Mutations in an antibody Fv against a Rotaria homeobox domain-containing protein

The target was a homeobox domain-containing protein from Rotaria, possibly a single domain of it: MVHEDFIWQFFAERAAQFVQVEKNFTNEQIQYLRQYYTTNKCPGIDEIEEIANHLNINGIIYQINLLNWFCGALIAELAVEQRRYEAKITAA

The starting Fv, with each chain numbered sequentially, was: VH: QVQLVQSGAEVKKPGSSVKVSCKASGGSFLLYAIGWVRQAPGQGLEWMGVIVPIYGTTDYPQRFQGRVTITADESTATAYMELRSLRSDDTAVYYCARGNNFYVFFNPLHYWGQGTLVTVSS VL: DIQMTQSPSSLSASVGDRVTITCRASDMIFSALNWYQHKPGEAPKLLIYSASKLHTGVPSRFSGSGSGTDFTLTINNLQPEDFATYYCQQSLFSVSSFGGGTKVEIK

Co-folded model of the target and the binder:
């Protein structure tokens, strides 16, 4: 398995999904989600329900959108970390 | 309250197939990835694959490609693992396990079924 | 597929001891590493997730550390109920993998 090709294809597929997901939220909602992310990057369904209640939204579609938002935020963070790691190896 | 209840123990002959069920309760079945793990006698834990029910997507380790099929039935909140062309070294306890969301990464296995012993012998 | 190398394969210890178990991934997995405790006749139990986060209800004598490829589980003040087999698991990819396990035995 070619590690680098696999991981960047993984990131690319998820980045496209994340762009669409973030369009489902207002700027105010995004600010709340970003703050929550700093303390809990991988919320479970129970925590997603708490977030949805705070945002005054309901329904399975919003639970899916919230989960996808946190997944996309984590993917973006990992892609940045991976790029930094590869830059270090190349400069050596 | 999350609970995963698996089907009972089975005794199988080499060359046959086994299908183990895993009924999930407590929560929205579609929103959780379900993984399958086995342990042969005297061996460690071995990952067999995962299903994401909301998307119907699966993934398997290369050594199980072609022999394992994982499925899910939303109407009964049940996941299934079928292992074909059984060999004696497939004798193991088979577990289903569930994470906290529908993603397959950074998704630790919080809840486990009780295990299903599958014995493959002549 | 990512290979997880766990050491030692077994160790003997006394109640009150500090034990250290290591796990190494064959490629970068960031902090996508979980630790499980497994006793015969029971399902595995999650102890540590995301390399260092304690799962609900797990005693604070368990701790995890590491990132990237090298990870450590530490059990302080070993108790009789801690004699079990411990497994690391990478959860970065949909094809996950476990370490070979470490059996902690009473001496």
């Amino acid at each position: 398995m070619v590690h680098e090709d696999f991981i960047w294809q993984f990131f690319a597929e998820r980045a496209a999904q994340f762009v669409q997901v973030e369009k489902n939220f207002t700027n105010e909602q995004i600010q709340y989600l970003r703050q929550y992310y700093t303390t809990n990057k991988c919320p479970g369904i129970d925590e997603i329900e708490e977030i949805a209640n705070h945002l005054n939204i309901n329904g399975i579609i919003y639970q899916i959108n919230l989960l996808n938002w946190f997944c996309g935020a984590l993917i973006a963070e990992l892609a940045v970390e991976q790029r930094r790691y590869e830059a270090k190896i190349t400069a050596a | 309250q999350v609970q995963l209840v698996q089907s009972g123990a089975e005794v199988k002959k080499p060359g046959s197939s086994v299908k183990v069920s895993c009924k999930a309760s407590g929560g929205s079945f579609l929103l959780y990835a379900i993984g399958w793990v086995r342990q042969a006698p005297g061996q460690g834990l071995e990952w067999m694959g995962v299903i994401v029910p909301i998307y119907g997507t699966t993934d398997y380790p290369q050594r199980f490609q072609g022999r394992v099929t994982i499925t899910a039935d939303e109407s009964t909140a049940t996941a299934y693992m079928e292992l074909r062309s059984l060999r004696s070294d497939d004798t193991a306890v088979y577990y289903c396990a569930r994470g906290n969301n529908f993603y397959v990464f950074f998704n630790p296995l919080h809840y486990w079924g009780q295990g299903t012993l599958v014995t493959v012998s002549s | 597929d990512i290979q997880m190398t766990q050491s030692p394969s077994s160790l003997s210890a006394s109640v009150g001891d500090r034990v250290t178990i290591t796990c190494r991934a064959s490629d970068m997995i960031f902090s996508a590493l979980n630790w499980y405790q497994h006793k015969p006749g029971e399902a595995p139990k999650l102890l540590i997730y995301s390399a260092s986060k304690l799962h609900t209800g797990v005693p604070s004598r368990f701790s995890g550390s590491g990132s990237g490829t090298d990870f450590t589980l530490t059990i302080n003040n070993l108790q009789p109920e801690d004699f079990a087999t411990y497994y690391c698991q990478q959860s970065l990819f949909s094809v996950s993998s476990f370490g070979g396990g470490t059996k902690v035995e009473i001496k």

Nothing here was measured: the structures were predicted, and each effect on binding was a computational judgment of the modeled interface.

The first variant changed heavy Phe102 to Val in CDR-H3, and next to the starting design it was predicted to bind the target worse. Valine is shorter than phenylalanine and branches close to the backbone, so it offers less reach. Neither design could be placed on the target with confidence, however, so no contact explained the difference. The starting design remained the incumbent.

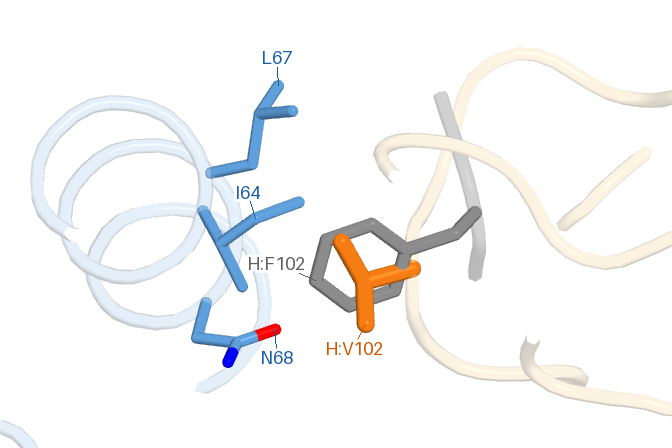
Heavy Phe102 to Val, with the old side chain in gray, the new one in orange, and target Ile64, Leu67 and Asn68 in blue. In every panel, a dashed line is a polar contact in that particular model; some don't hold up in repeat predictions, and the text doesn't count them.

Heavy Tyr32 to Thr, in CDR-H1, seemed to enhance affinity in the prediction. The Fv now had a definite position on the target, although Thr32 itself made no consistent contact there. The bulky tyrosine may have obstructed docking or shaped the loop unfavorably, but there was no reliable earlier complex to check this against. The variant became the incumbent.

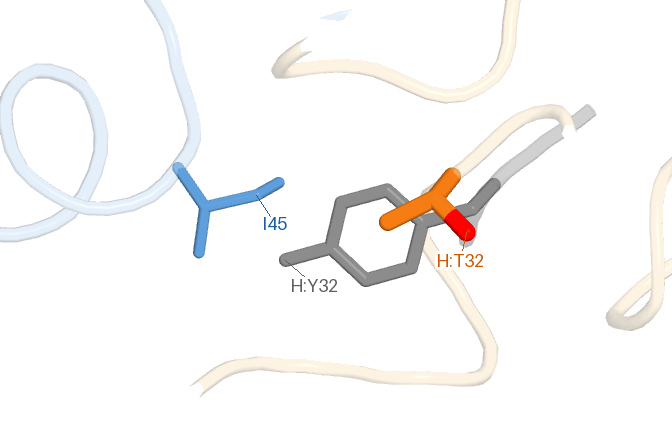
Heavy Tyr32 to Thr, shown with target Ile45.

When heavy Asn107 to Ser was modeled, the complex with the target was stabilized. This CDR-H3 position had no lasting contact with the target before or after. Nearby, heavy Phe105 gained packing against target Leu74 and Leu78, while heavy Leu31 lost its contact with target Leu67. The benefit was probably indirect, with the smaller serine letting the loop present Phe105 to a hydrophobic helix face. Ser107 was carried forward.

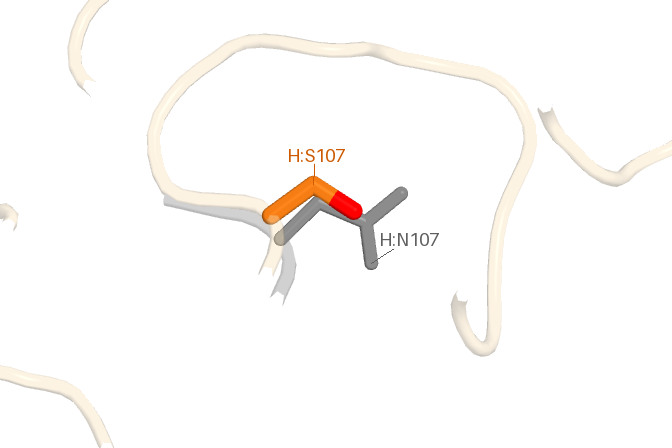
Heavy Asn107 to Ser, with no target residue near enough to be drawn.

Light Met28 to His, in CDR-L1, impaired predicted binding to the target. Methionine had rested against target Tyr85 and made a backbone hydrogen bond to target His3, whereas histidine only grazed target Gln82. Light Phe30 also lost target Glu81, although heavy Asn100 gained a contact with target Gly44. A flexible, nonpolar side chain appeared to fit beside the tyrosine better than a rigid, polar ring did. Met28 stayed.

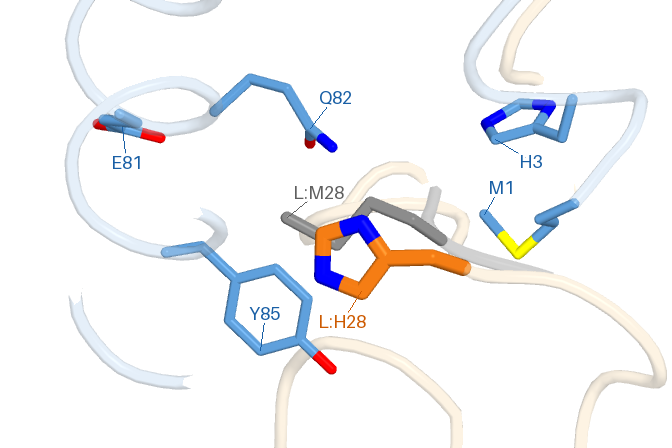
Light Met28 to His, shown with target His3, Glu81, Gln82 and Tyr85.

Heavy Tyr103 to Phe, in CDR-H3, was classified by the prediction as affinity-reducing. Both rings packed against target Leu67 and Cys71, so the contacts did not explain the loss. The mutation removed only the hydroxyl, which suggested that this polar group had some value at the interface. The incumbent kept its tyrosine.

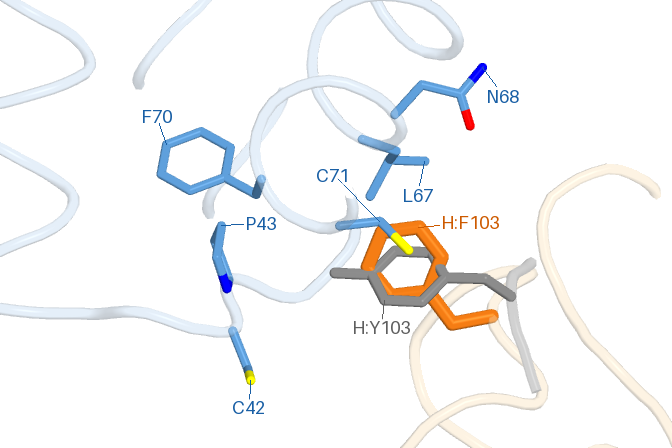
Heavy Tyr103 to Phe, shown with target residues including Leu67, Asn68 and Cys71.

For heavy Phe106 to Ile, also in CDR-H3, the computed result was much weaker binding. Phenylalanine had lain against target Leu74 and Leu78, one helical turn apart, and with isoleucine the Fv no longer docked in any reliable way. Hydrophobicity alone was apparently not enough here. A broad, flat ring may span the two leucines in a way that a compact, branched side chain cannot. The mutation was dropped.

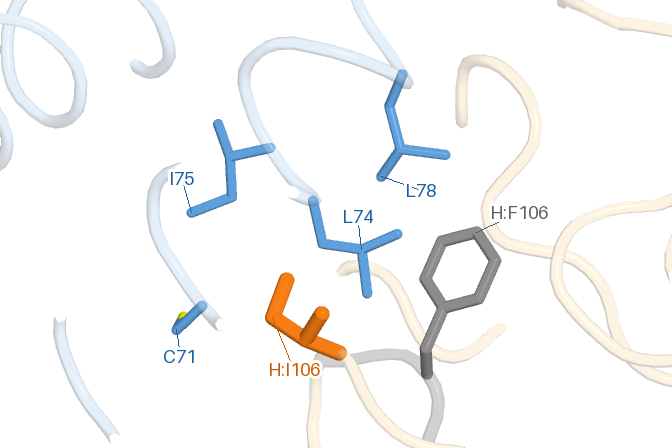
Heavy Phe106 to Ile, shown with target Cys71, Leu74, Ile75 and Leu78.

Next to the incumbent, the heavy Phe102 to His variant was predicted to bind far worse. In the incumbent, Phe102 packed against target Ile64 and Leu67, but the histidine variant had no dependable placement on the target. Histidine keeps a ring while adding polar nitrogens, which would probably be costly to bury against two aliphatic side chains that offer no hydrogen bond partner. The incumbent was unchanged.

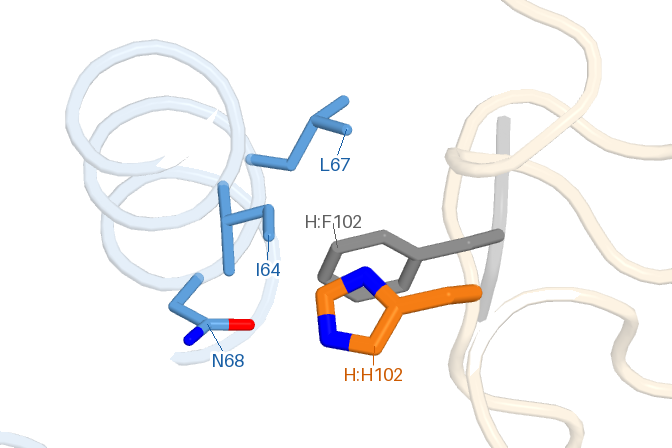
Heavy Phe102 to His, shown with target Ile64, Leu67 and Asn68.

Heavy Gly99 to Arg, at the start of CDR-H3, seemed to diminish modeled affinity. Neither residue held a contact with the target, but the surrounding packing changed. Heavy Phe105 left target Leu74 and Leu78 for target Cys71, and light Phe30 lost target Glu81. New contacts from heavy Ser28 to target Ile45 and from heavy Leu31 to target Leu67 did not compensate. A large, charged side chain in place of glycine plausibly reshaped the loop from its base. Gly99 was retained.

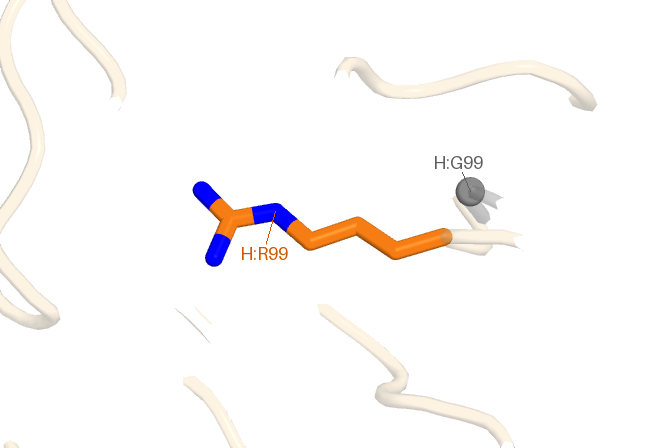
Heavy Gly99 to Arg, with no target residue close enough to appear.

When heavy Tyr103 to Ser was modeled, the complex was destabilized. Tyrosine had packed against target Leu67 and Cys71, while serine only just reached Cys71. The Fv shifted, heavy Leu31 lost target Gln63, and heavy Phe105 came away from target Leu74 and Leu78. Together with the phenylalanine result, this suggested that the position needed both the ring and the hydroxyl at its tip. The variant was set aside.

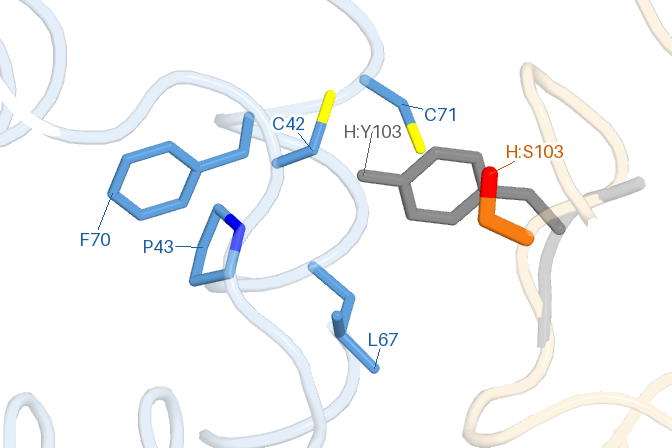
Heavy Tyr103 to Ser, shown with target Cys42, Pro43, Leu67, Phe70 and Cys71.

Light Phe30 to Leu, in CDR-L1, impaired binding in the model. The phenylalanine had touched target Phe11, Leu78, Glu81 and Gln82, bridging helical segments far apart in the sequence. Leucine merely brushed Leu78. The Fv moved, and heavy Leu31 exchanged target Ile60 and Gln63 for target Leu67. Leucine was probably too small to fill the space between the helices, and the incumbent kept Phe30.

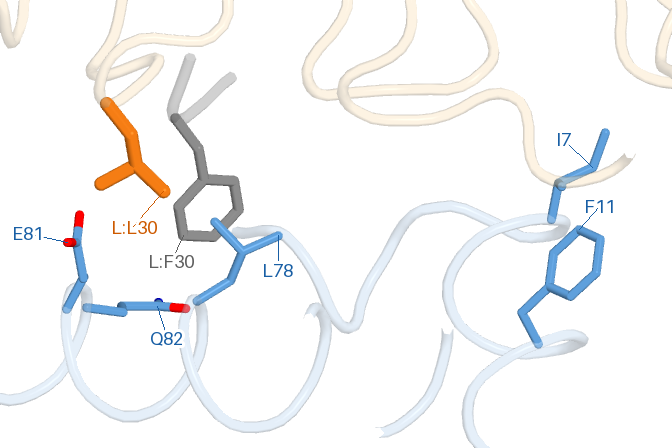
Light Phe30 to Leu, shown with target Ile7, Phe11, Leu78, Glu81 and Gln82.

Heavy Phe102 to Tyr was classified computationally as affinity-reducing. Tyrosine preserved the packing against target Ile64 and Leu67 and added a hydrogen bond to target Asn68. However, the Fv changed position, breaking the backbone-to-backbone hydrogen bond between heavy Asn100 and target Ile45, and heavy Phe105 and Phe106 both lost target Leu74. Accommodating the hydroxyl seemed to cost more across the interface than its new bond returned. The mutation was not kept.

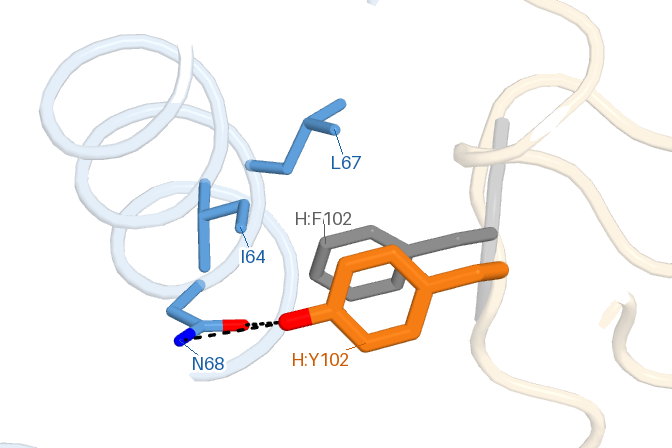
Heavy Phe102 to Tyr, shown with target Ile64, Leu67 and Asn68.

For heavy Phe106 to Tyr, the computed result was tighter binding. Tyrosine lay against target Leu74 and Leu78 just as phenylalanine had, consistent with the need for a ring that the isoleucine variant had suggested. No new hydrogen bond appeared, so the contacts left the gain unexplained, though a hydroxyl may suit a partly exposed ring edge. This variant became the incumbent, adding heavy Tyr106 to Thr32 and Ser107.

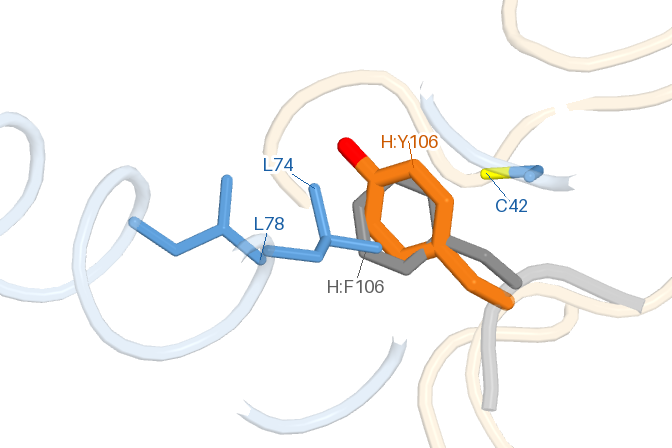
Heavy Phe106 to Tyr, shown with target Cys42, Leu74 and Leu78.

Compared with that incumbent, the light Phe93 to Met variant was predicted to bind far worse. This CDR-L3 phenylalanine had packed against target Ile7 and Phe10 on the N-terminal helix, and methionine contacted target Phe6 instead. Although still nonpolar, the thin, flexible side chain probably could not replace a rigid aromatic face against this patch. Phe93 stayed.

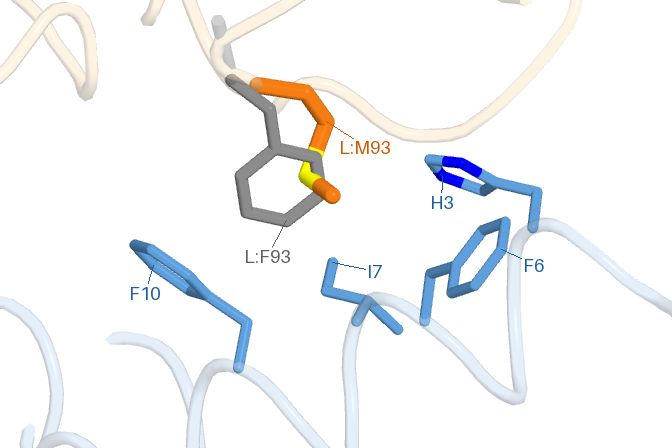
Light Phe93 to Met, shown with target His3, Phe6, Ile7 and Phe10.

Heavy Leu31 to Arg, in CDR-H1, seemed to leave predicted affinity about the same. Leucine had contacted target Ile45, Ile60, Gln63 and Ile64. Arginine kept the packing against Ile45 and Ile60 and formed a hydrogen bond to Gln63, but both it and heavy Ile54 were no longer in contact with target Ile64. Its aliphatic stem may have stood in for leucine while the new bond offset the lost packing. With no clear gain, Leu31 was retained.

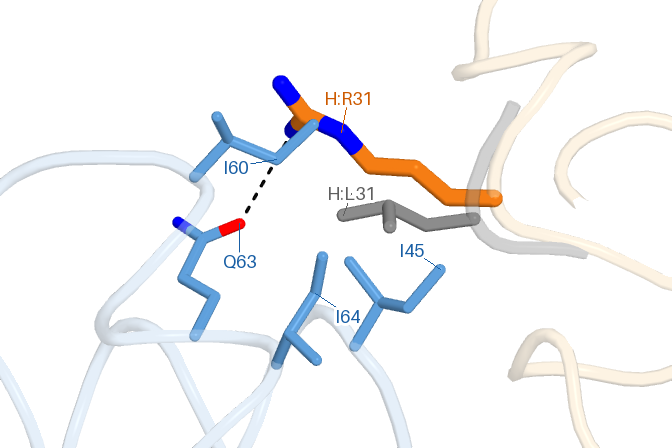
Heavy Leu31 to Arg, shown with target Ile45, Ile60, Gln63 and Ile64.

When heavy Phe102 to Leu was modeled, the complex was stabilized. Leucine kept the contact with target Leu67 and gave up the one with target Ile64. Around it, heavy Thr32 and Asn100 gained packing against target Ile45, and heavy Tyr103 gained target Arg14, while heavy Asn101 and Tyr103 lost target Leu67. The smaller side chain may have let the neighboring residues settle more favorably. A preference for a medium-sized, nonpolar residue would also fit the earlier variants, since histidine and tyrosine brought polar groups and valine, tried in the starting design, was shorter. Leu102 joined the incumbent.

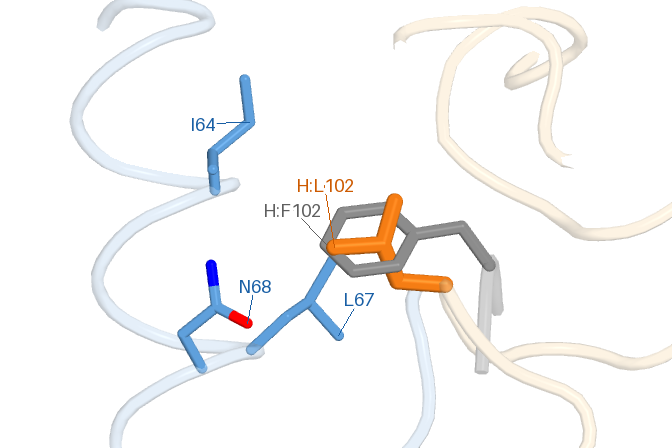
Heavy Phe102 to Leu, shown with target Ile64, Leu67 and Asn68.

Light Phe30 to Leu, repeated on the new incumbent, greatly impaired predicted binding. Phe30 now touched target Ile7 as well as Phe11, Leu78, Glu81 and Gln82, and leucine held only Leu78 and Glu81. The Fv shifted, separating heavy Asn100 from target Ile45, heavy Tyr103 from target Arg14, and heavy Phe105 from target Leu78. As before, leucine did not reach the target's N-terminal helix, and losing that bridge seemed to unsettle the heavy chain too. The mutation was again discarded.

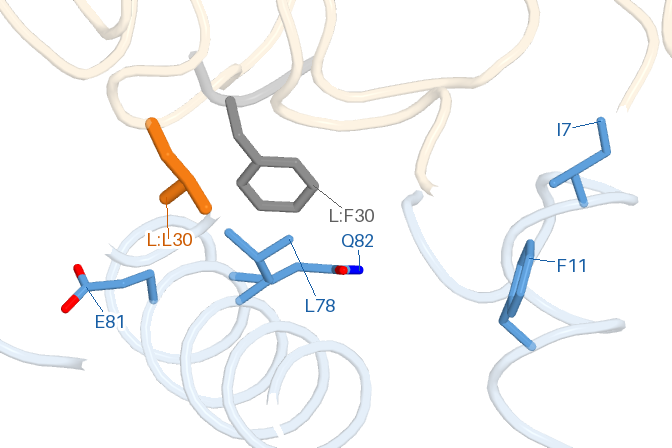
Light Phe30 to Leu, drawn among target Ile7, Phe11, Leu78, Glu81 and Gln82.

Light Phe30 to Ser was classified by the prediction as strongly affinity-reducing. Serine made a hydrogen bond to target Glu81 but kept none of the ring's packing. The Fv repositioned, bringing heavy Tyr55 against target Phe10, Phe11 and Arg14. Heavy Thr32 and Asn100 lost target Ile45, and heavy Asn101 lost its hydrogen bond to the backbone of target Pro43. Every replacement of Phe30 had moved the Fv, which suggested that this ring helped set the orientation of the whole complex. Phe30 was kept.

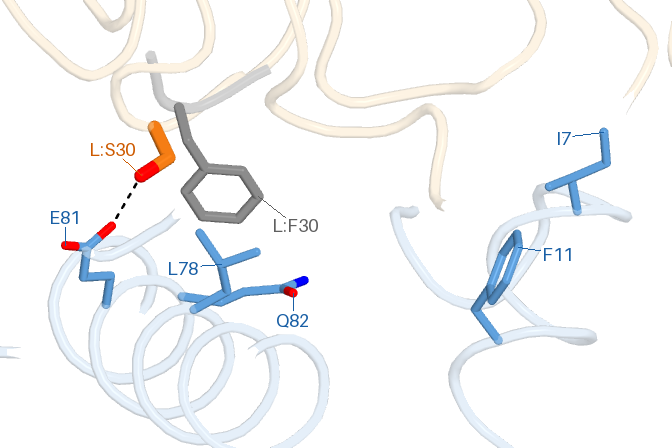
Light Phe30 to Ser, shown with target Ile7, Phe11, Leu78, Glu81 and Gln82.

For heavy Phe105 to Pro, in CDR-H3, the computed result was much weaker binding. Phenylalanine had sat among target Phe10, Cys71, Leu74, Ile75 and Leu78, and proline retained only Phe10. Heavy Asn100 also lost its packing against target Ile45, while target His3 lost both the backbone hydrogen bond from light Met28 and its contact with light Phe93. Proline probably left a hydrophobic hollow unfilled, and its constrained backbone may also have distorted the loop. The incumbent stood.

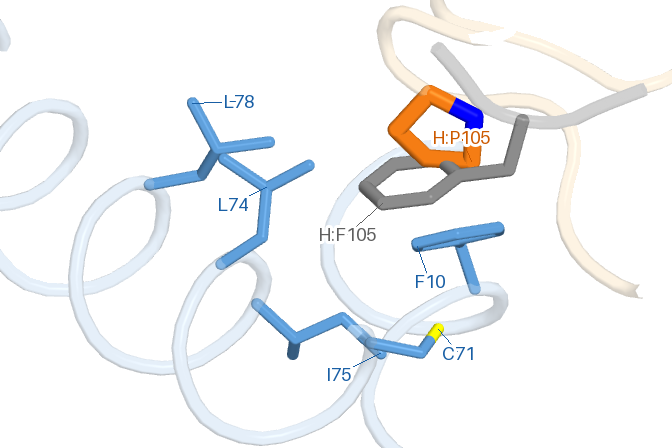
Heavy Phe105 to Pro, shown with target Phe10, Cys71, Leu74, Ile75 and Leu78.

The best design carried four heavy chain mutations, Tyr32 to Thr, Phe102 to Leu, Phe106 to Tyr and Asn107 to Ser, with the light chain unchanged. It was predicted to bind far better than the starting design, and its interface was modeled with confidence. Its sequence was: VH: QVQLVQSGAEVKKPGSSVKVSCKASGGSFLLTAIGWVRQAPGQGLEWMGVIVPIYGTTDYPQRFQGRVTITADESTATAYMELRSLRSDDTAVYYCARGNNLYVFYSPLHYWGQGTLVTVSS VL: DIQMTQSPSSLSASVGDRVTITCRASDMIFSALNWYQHKPGEAPKLLIYSASKLHTGVPSRFSGSGSGTDFTLTINNLQPEDFATYYCQQSLFSVSSFGGGTKVEIK

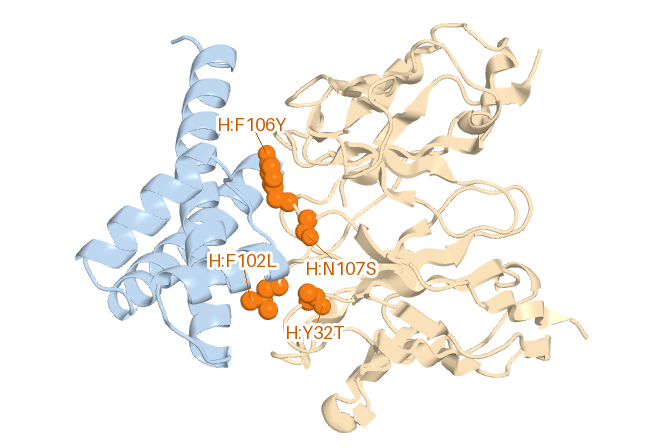
The whole final complex, with the target in pale blue, the Fv in pale orange, and the side chains that differ from the start as orange spheres.

Overall, the predictions favored a binder that laid aromatic rings on the target's hydrophobic helical surface. Heavy Phe105 and light Phe30 each bridged the target's N-terminal helix and the helical stretch around target Leu78. Light Phe93 covered target His3, Phe6, Ile7 and Phe10, and heavy Tyr106 covered target Cys42, Leu74 and Leu78. Every nonaromatic replacement tried at these four positions weakened predicted binding. Tyrosine was favored at heavy 103, where in the final model it packed against target Arg14 and Cys71 and formed hydrogen bonds to target Arg14 and Asn68. At heavy 102, facing target Leu67, a medium-sized, nonpolar leucine did best.

Around this core, the favored design had hydrogen bonds from heavy Asn100 and Asn101 to the target backbone at Ile45 and Pro43, and kept light Met28 beside target His3 and Tyr85. The predictions preferred the smaller residue at heavy 32, 99 and 107, while heavy 31 accepted leucine or arginine. They argued against removing the anchoring rings, putting polar rings at heavy 102 or light 28, crowding the base of CDR-H3, and accepting a new hydrogen bond at the price of shifting the Fv off its hydrophobic contacts.